# Fitting a Nanobody to a RelE/ParE Family Toxin

A tryptophan ends the chain of the target, a bacterial RelE/ParE family toxin from a type II toxin-antitoxin system. Its broad indole ring sits in a terminal loop, at a site that also includes strands and parts of two helices. The binder is a 124-residue nanobody (VHH).

Target sequence: MNYTIEYYSEEVRLEVDQLPMGMRVRYQHLVERMEIYGSNLGEPHTSPFGDGLFELRIKGSDGIARVFYCTLTGKRIVMLHSFIKKTQKTPSAERKKAETRMKEVKHGW

Starting nanobody: QVQLVESGGGLVQAGGSLRLSCAASGFTSKVNTMAWFRRAPGKEREFVAAIVNNLGRTFYTDSVKGRFTISRDHAKNTVSLQMNSLRPEDTAVYYCAALPNIVRSRSEERYKYWGQGTRVTVSA

This is the structural model for those sequences.
């Protein structure tokens, strides 16, 4: 009856697995809570972006990692895209990548 | 480099059964969704079935539901298509295809990796 965590691709899973140790531990704890309670853990950990798009925020000594994810029917949570806030990439580019992937996943059958 | 190789094609009588296999090699971590397509003589290639490797979810075109079963081997390197209650209209070259993400599609242009095909002939 728990929620299931899926990854858009192996590449996304590896991105998360390669986070600094402190962030990975915190990510794992938040994912365990999402498996029990669902996609919306509330601020400061998650923020809704509309249309079922969410952002998971993970603070660490090296900055803040952000993981975009969405919900699908059947208690499924899909991790779409991750990045660390101190990168030079704009937030809109990262959000757009996640939105595109969400549309692909939701519109498949 | 991902390589897909189909096997198990052949000649079978209507009402019979056949099991196709697709072996993936190379960078198999880049394979998340696998599908079978088929091309009958003189027709366009059409979607048959798909499986999303992470969770084992399966999807079928209407004409094969209840007769065909797509499944995954223990090692996750091989996907199979069990074809039961075969009909002459199932005669085709069957192709294995793969995507590097969990997006599933009936559209062949979405699939990145393809096998060479295996021929299935169903006689009356």
């Amino acid at each position: 009856m728990n929620y299931t965590i899926e990854y858009y691709s192996e590449e996304v899973r590896l991105e998360v697995d390669q986070l600094p140790m402190g962030m990975r531990v915190r990510y794992q704890h938040l994912v365990e809570r999402m498996e029990i309670y669902g996609s919306n853990l509330g601020e400061p950990h998650t923020s809704p972006f509309g249309d079922g798009l969410f952002e998971l925020r993970i603070k660490g000594s090296d900055g803040i990692a952000r993981v975009f994810y969405c919900t699908l029917t059947g208690k499924r949570i899909v991790m779409l895209h991750s990045f660390i806030k101190k990168t030079q990439k704009t937030p809109s580019a990262e959000r757009k990548k996640a939105e595109t992937r969400m549309k692909e996943v939701k519109h498949g059958w | 480099q991902v390589q897909l190789v189909e096997s198990g094609g052949g000649l079978v009588q209507a009402g019979g059964s056949l099991r196709l296999s697709c072996a993936a090699s190379g960078f198999t971590s880049k394979v998340n969704t696998m599908a079978w397509f088929r091309r009958a003589p003189g027709k366009e290639r059409e979607f048959v079935a798909a499986i999303v490797n992470n969770l084992g979810r399966t999807f079928y075109t209407d004409s094969v539901k209840g007769r065909f079963t797509i499944s995954r081997d223990h090692a996750k390197n091989t996907v199979s298509l069990q074809m039961n209650s075969l009909r002459p209209e199932d005669t085709a070259v069957y192709y294995c295809a793969a995507l590097p993400n969990i997006v599933r599609s009936r559209s062949e242009e979405r699939y990145k990796y393809w096998g060479q095909g295996t021929r299935v002939t169903v006689s009356a």

Numbering runs sequentially along each chain and follows no antibody scheme. All structures here are predicted, and every verdict on binding is computed from them rather than measured.

In the starting model, the binder's Phe47, Ala50, Phe59, Arg104 and Arg106 gather around target Trp109. The binder's third variable loop, CDR3, also lies against target Tyr8, while CDR1 meets target Glu10 and CDR2 meets target Glu6. Each trial alters the template, the best binder so far, and its changes are carried forward only if they improve on it.

## Trial 1: p.Ser29Arg and p.Arg106Phe

Ser29 in CDR1 rests against target Glu10, and Arg106 in CDR3 against target Trp109. For binding to the target, the pair is predicted to be harmful. The variant cannot be placed reliably, so its contacts are unknown and either change could be responsible.

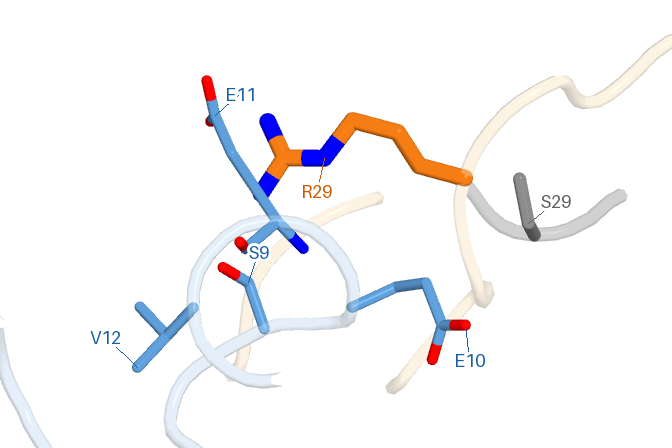
The p.Ser29Arg change is overlaid on the template's pose near target Ser9 to Val12, with the old side chain gray, the new one orange and target residues blue. Here and below, any dashes link polar atoms that lie close in one sampled model; a bond that most other predictions lack is treated as absent in the text.

## Trial 2: p.Asn54Ser and p.Ile102Val

Asn54 in CDR2 has no steady partner. Ile102 in CDR3 forms a backbone-to-backbone hydrogen bond with target Tyr8 and nestles among target Tyr8, Val78 and Val105. As a result of the changes, predicted affinity decreases. No dependable pose emerges. Valine is one carbon smaller and may fill this hydrophobic patch less well, although its effect is not isolated.

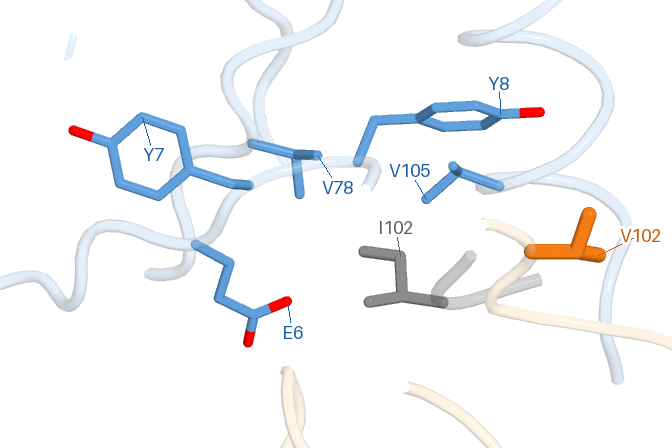
The p.Ile102Val change is overlaid on the template's pose beside target Tyr8, Val78 and Val105.

## Trial 3: p.Asn32Tyr and p.Arg104Phe

Asn32 in CDR1 grazes target Ser9 and Glu10, while binder Arg104 in CDR3 lies against target Trp109. The likely effect of these changes is that binding gets weaker. One of the new rings may be hard to accommodate, but the model is too uncertain to show this.

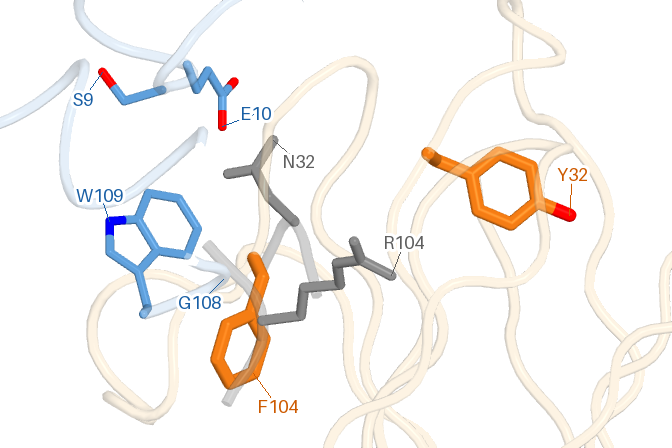
The p.Arg104Phe and p.Asn32Tyr changes appear with target Ser9, Glu10, Gly108 and Trp109.

## Trial 4: p.Arg57Asn and p.Arg104Val

Arg57 in CDR2 forms a salt bridge with target Glu6 and presses against the like-charged target Arg76. Binder Arg104 contacts target Trp109. For predicted binding, the pair is essentially inconsequential, and the template stays.

Asn57 only brushes target Arg76, and Val104 still meets the tryptophan. Relief of charge repulsion may offset the lost salt bridge, while valine's hydrocarbon surface seems able to stand in for arginine's.

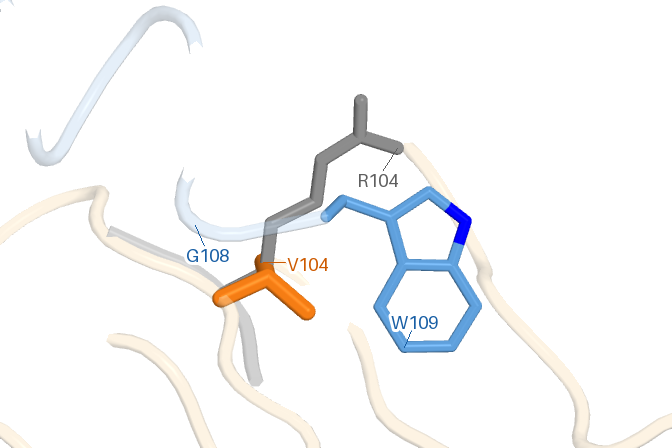
The p.Arg104Val change appears beside target Gly108 and Trp109.

## Trial 5: p.Arg57Ser and p.Asn101Val

Arg57 pairs with target Glu6, and Asn101 in CDR3 both touches and hydrogen-bonds to target Tyr8. With these changes, computed affinity decreases. The new contacts are unresolved. Valine's side chain cannot hydrogen-bond, and trial 4 tolerates the loss of Arg57, so suspicion leans toward position 101.

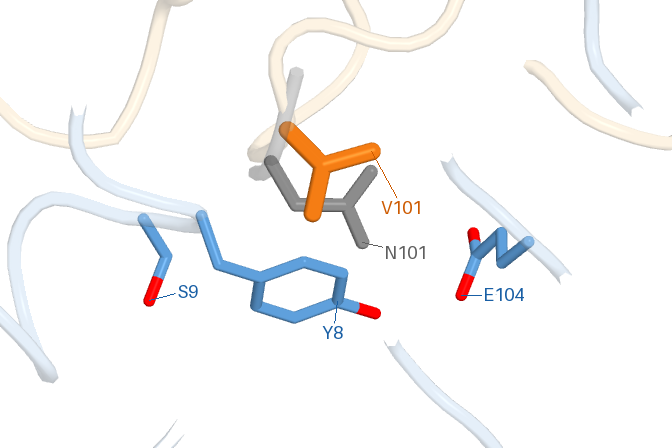
The p.Asn101Val change appears with target Tyr8, Ser9 and Glu104.

## Trial 6: p.Ile102Tyr and p.Val103Pro

Ile102 occupies the hydrophobic patch, and its CDR3 neighbor Val103 touches target Tyr8 and Glu104. The expected effect is weaker binding. No trustworthy complex results. Tyrosine may be too large for the patch, or proline may distort the backbone that pairs with target Tyr8.

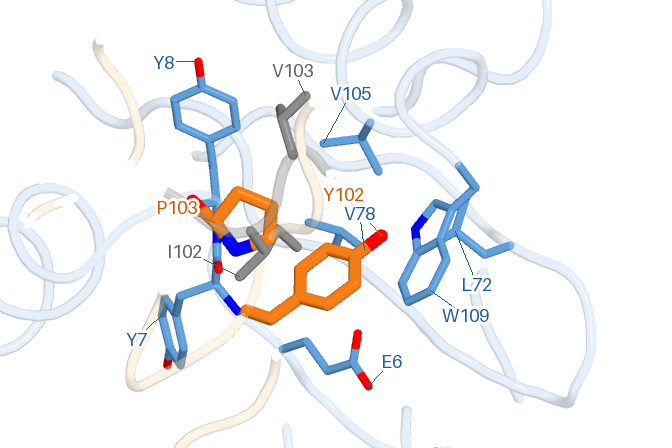
The p.Ile102Tyr and p.Val103Pro changes appear among target residues including Tyr8, Val78 and Val105.

## Trial 7: p.Arg57Ser and p.Asn101Ser

The residues replaced are again the partners of target Glu6 and Tyr8. In the prediction, this pair harms binding and leaves the pose uncertain. Serine is polar but may be too short to replace Asn101. Because trial 5 shares p.Arg57Ser, that change could also explain both results.

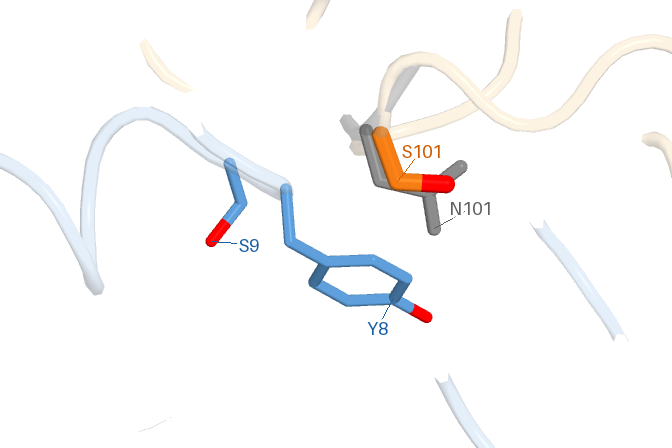
The p.Asn101Ser change appears beside target Tyr8 and Ser9.

## Trial 8: p.Leu55Lys and p.Ser105Phe

Leu55 in CDR2 leans on target Glu6, and binder Ser105 in CDR3 skims target Trp109. Modelled affinity falls as a result of the changes. Lysine near a carboxylate and phenylalanine near an indole are plausible matches, and without a reliable structure the loss remains unexplained.

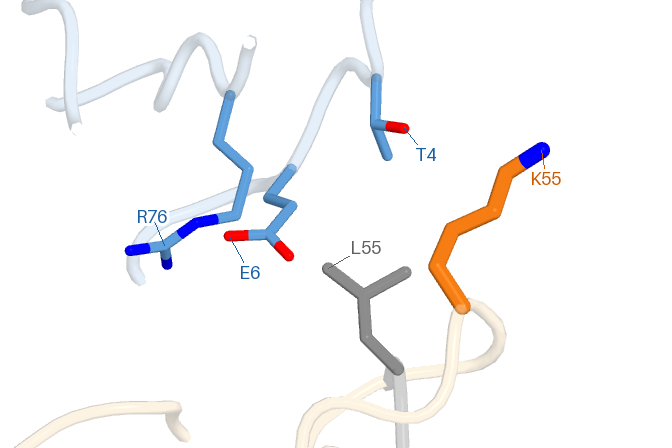
The p.Leu55Lys change appears with target Thr4, Glu6 and Arg76.

## Trial 9: p.Asn32His and p.Arg110Ile

Asn32 lightly touches target Ser9 and Glu10, while Arg110 in CDR3 forms a salt bridge with target Glu104. The likely effect is that binding weakens. The pose is unresolved, but isoleucine cannot supply the charge for that bridge, which may contribute.

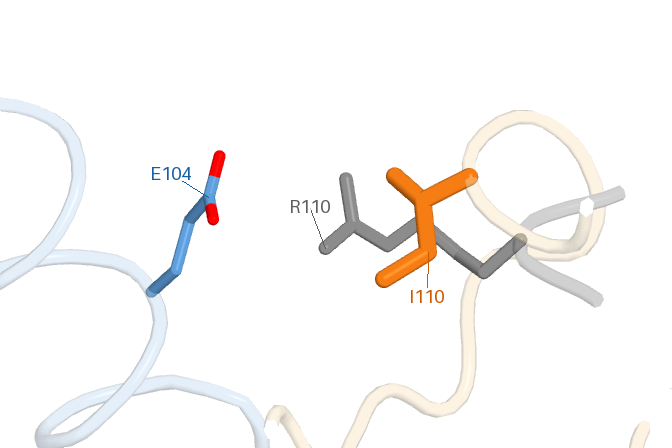
The p.Arg110Ile change appears beside target Glu104.

## Trial 10: p.Ser29Gly and p.Val31Ser

In CDR1, Ser29 rests on target Glu10 and Val31 makes no lasting contact. For binding to the target, the pair is predicted to be highly beneficial, and the variant becomes the template.

Gly29 hardly meets target Glu10. Ser31, however, hydrogen-bonds to the backbone of target Tyr7 and fits against target Ser9 and Glu10, and the backbones of binder Lys30 and Ser31 both hydrogen-bond to that glutamate. A flexible glycine and a small hydroxyl side chain may together let the loop settle onto this polar surface.

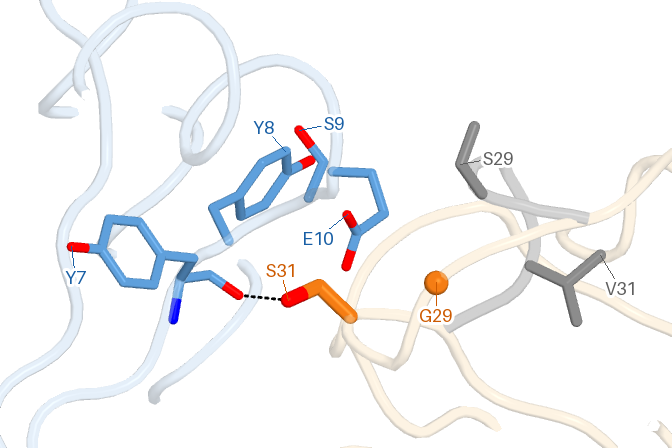
The p.Val31Ser and p.Ser29Gly changes appear near target Tyr7 to Glu10, with the old binder overlaid on the new pose.

## Trial 11: p.Leu55Phe and p.Asn101Asp

In the new template, Leu55 contacts target Thr4 and Glu6. Asn101 hydrogen-bonds to target Tyr8 and also touches target Ser9. As a result of the changes, predicted affinity decreases sharply, and no credible pose remains. Aspartate resembles asparagine in shape but adds a charge and lacks its side-chain hydrogen-bond donor. That could be costly, though this trial alone cannot separate the two changes.

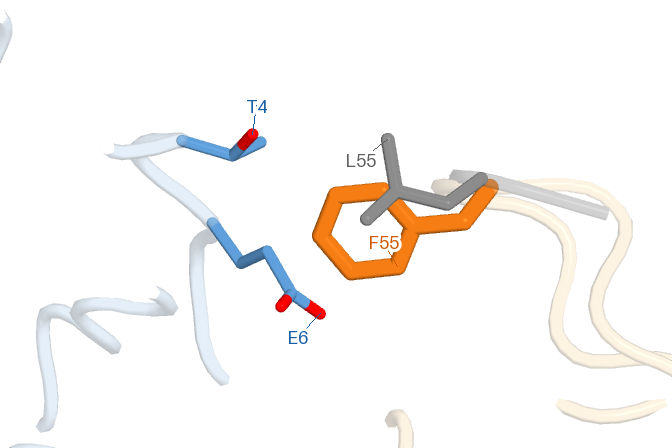
The p.Leu55Phe change is overlaid on the template's pose beside target Thr4 and Glu6.

## Trial 12: p.Ser31Lys and p.Arg106Leu

Ser31 hydrogen-bonds to target Tyr7 and Glu10, and Arg106 flanks target Trp109. The likely effect is that binding gets much weaker. The binder's placement is uncertain. Lysine may not fit where serine sits, and leucine may serve the tryptophan less well.

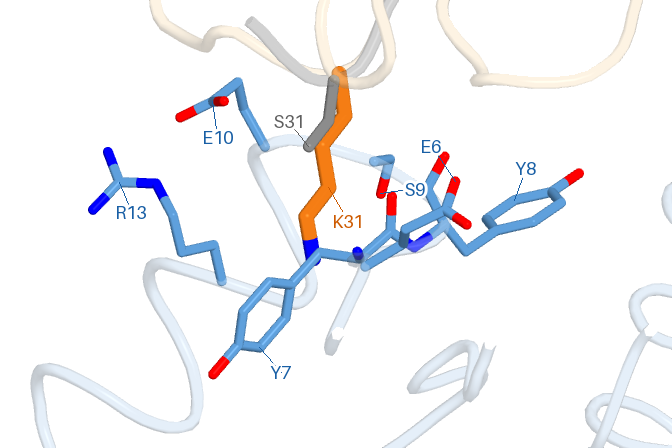
The p.Ser31Lys change is overlaid on the template's pose near target Glu6 to Glu10 and Arg13.

## Trial 13: p.Asn54Glu and p.Phe59Tyr

In the template's CDR2, Asn54 now hydrogen-bonds to target Glu6, and Phe59 lies against target Trp109. The pair is predicted to benefit binding, and both changes enter the template.

Glu54 forms a salt bridge with target Arg13, and Tyr59 preserves the aromatic contact. Ser31 gains a hydrogen bond to the same arginine, while Leu55 eases away from target Glu6. The new charge pair is a plausible cause, although the tyrosine may contribute.

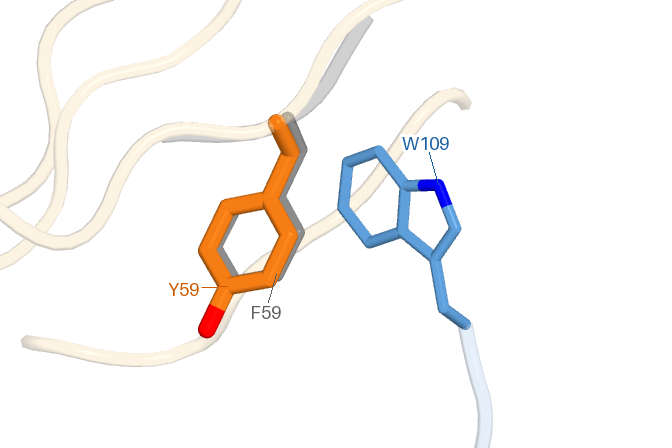
The p.Phe59Tyr change appears beside target Trp109.

## Trial 14: p.Glu54Arg and p.Arg106Val

Glu54 pairs with target Arg13, and Arg106 contacts target Trp109. With these changes, computed affinity drops steeply.

Arg54 puts a positive charge near target Arg13, Val106 has no stable contact, and Ser31 loses its hydrogen bonds and packing with target Glu10. Repulsion in place of attraction, together with less contact at the tryptophan, probably unsettles the interface.

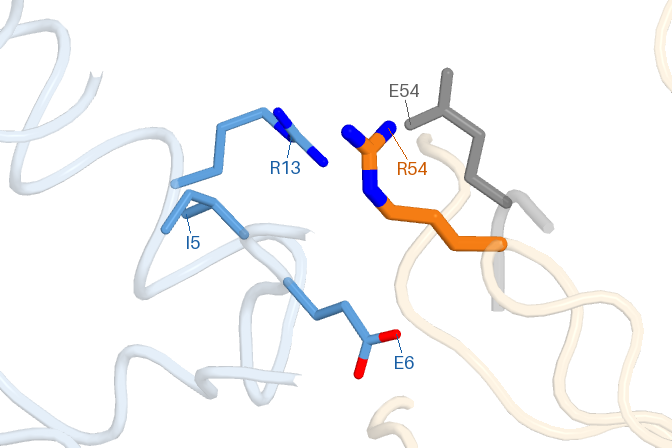
The p.Glu54Arg change appears with target Ile5, Glu6 and Arg13.

## Trial 15: p.Val103Arg and p.Arg104Met

Val103 sits against target Tyr8 and Glu104, and binder Arg104 against target Trp109. The expected effect is far weaker binding. No reliable contacts can be assigned. Since trial 4 tolerates a nonpolar residue at binder position 104, crowding by the long Arg103 is the more likely explanation.

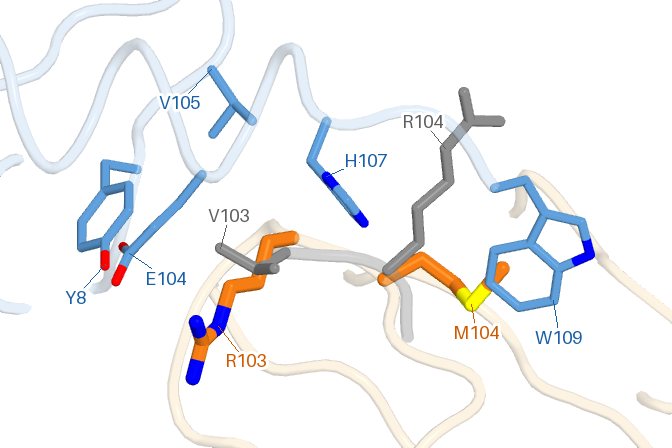
The p.Val103Arg and p.Arg104Met changes are overlaid on the template's pose near target Tyr8, Glu104 and Trp109.

## Trial 16: p.Ser31His and p.Ile102Ser

Ser31 hydrogen-bonds to target Tyr7, Glu10 and Arg13, while Ile102 covers target Tyr8, Val78 and Val105. For binding, the pair is predicted to be very harmful. The model offers no secure pose. Histidine may crowd a snug polar site, and serine would leave the hydrophobic patch poorly covered.

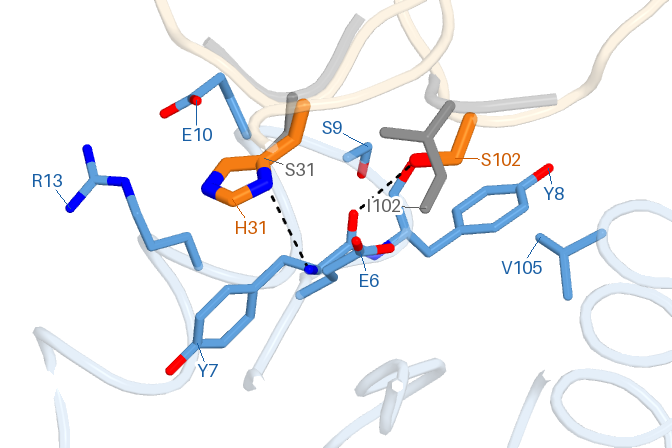
The p.Ser31His and p.Ile102Ser changes appear with target Glu6 to Glu10, Arg13 and Val105.

## Trial 17: p.Asn53Gly and p.Leu55Phe

In CDR2, Asn53 hydrogen-bonds to target Glu6, and Leu55 only just reaches target Thr4 and Glu6. As a result of the changes, predicted affinity increases, and this variant becomes the template.

Gly53 has no steady contact, but Phe55 lies against both strand residues. The larger ring may close a gap, perhaps helped by glycine's flexibility. Its presence here points to p.Asn101Asp as the liability in trial 11, though the neighboring residues differ.

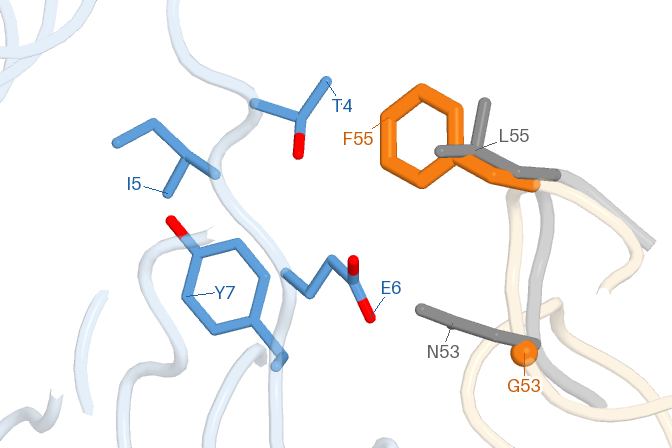
The p.Leu55Phe and p.Asn53Gly changes appear along target Thr4 to Tyr7.

## Trial 18: p.Arg57Lys and p.Arg104His

Arg57 bridges to target Glu6 beside target Arg76, and binder Arg104 rests on target Trp109. The likely effect is that binding gets weaker.

Lys57 loses the salt bridge but stays near the like charge. His104 touches target Gly108 and forms a backbone-to-backbone hydrogen bond with target Trp109. That tryptophan gains binder Ser105 and Arg110 as neighbors but loses Phe47, Tyr59 and the hydrogen bond from Arg106. Uncompensated repulsion, lost aromatic packing or both may outweigh the new contacts.

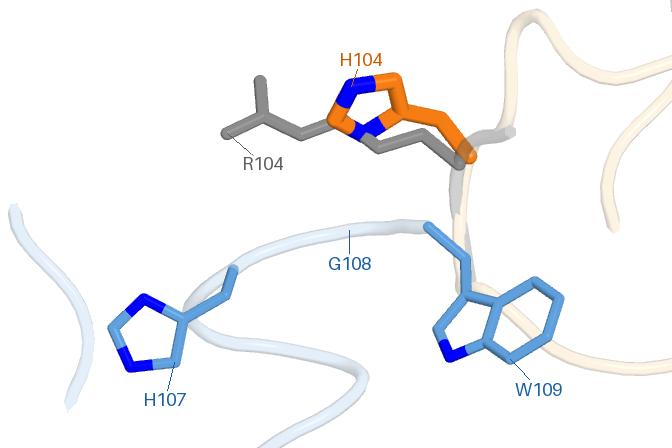
The p.Arg104His change appears beside target His107, Gly108 and Trp109.

## What the target wants from a binder

The best design overall is that of trial 17, which is predicted to bind far better than the start. It carries p.Ser29Gly, p.Val31Ser, p.Asn53Gly, p.Asn54Glu, p.Leu55Phe and p.Phe59Tyr.

Final nanobody: QVQLVESGGGLVQAGGSLRLSCAASGFTGKSNTMAWFRRAPGKEREFVAAIVGEFGRTYYTDSVKGRFTISRDHAKNTVSLQMNSLRPEDTAVYYCAALPNIVRSRSEERYKYWGQGTRVTVSA

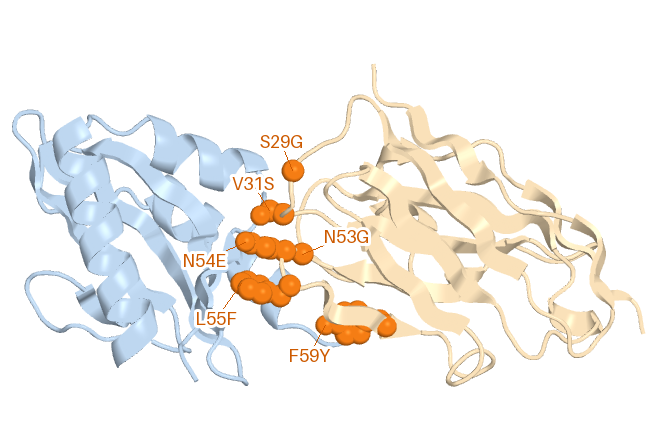
The final complex shows the target in pale blue and the binder in pale orange, with side chains that differ from the start as orange spheres.

In CDR1, the predictions favor a small hydrogen-bonding residue, Ser31, alongside Gly29, with the loop's backbone engaging target Glu10. In CDR2, they favor an acid at position 54 facing target Arg13, and an aromatic ring at 55, accompanied by Gly53, over target Thr4 and Glu6.

In CDR3, they favor keeping the neutral amide of Asn101 and the branched hydrocarbons of Ile102 and Val103 against target Tyr8, with the positive Arg110 opposite target Glu104. Target Trp109 is best served by the rings of framework Phe47 and CDR2 Tyr59, together with Arg106 and a packing side chain such as arginine or valine at binder position 104.

The predictions disfavor bulk at binder position 31, positive charge at 54, a positive residue at 57 without its salt bridge, and replacement of residues 101 to 103 or 106. Because every trial makes two changes, each single-position preference remains an inference.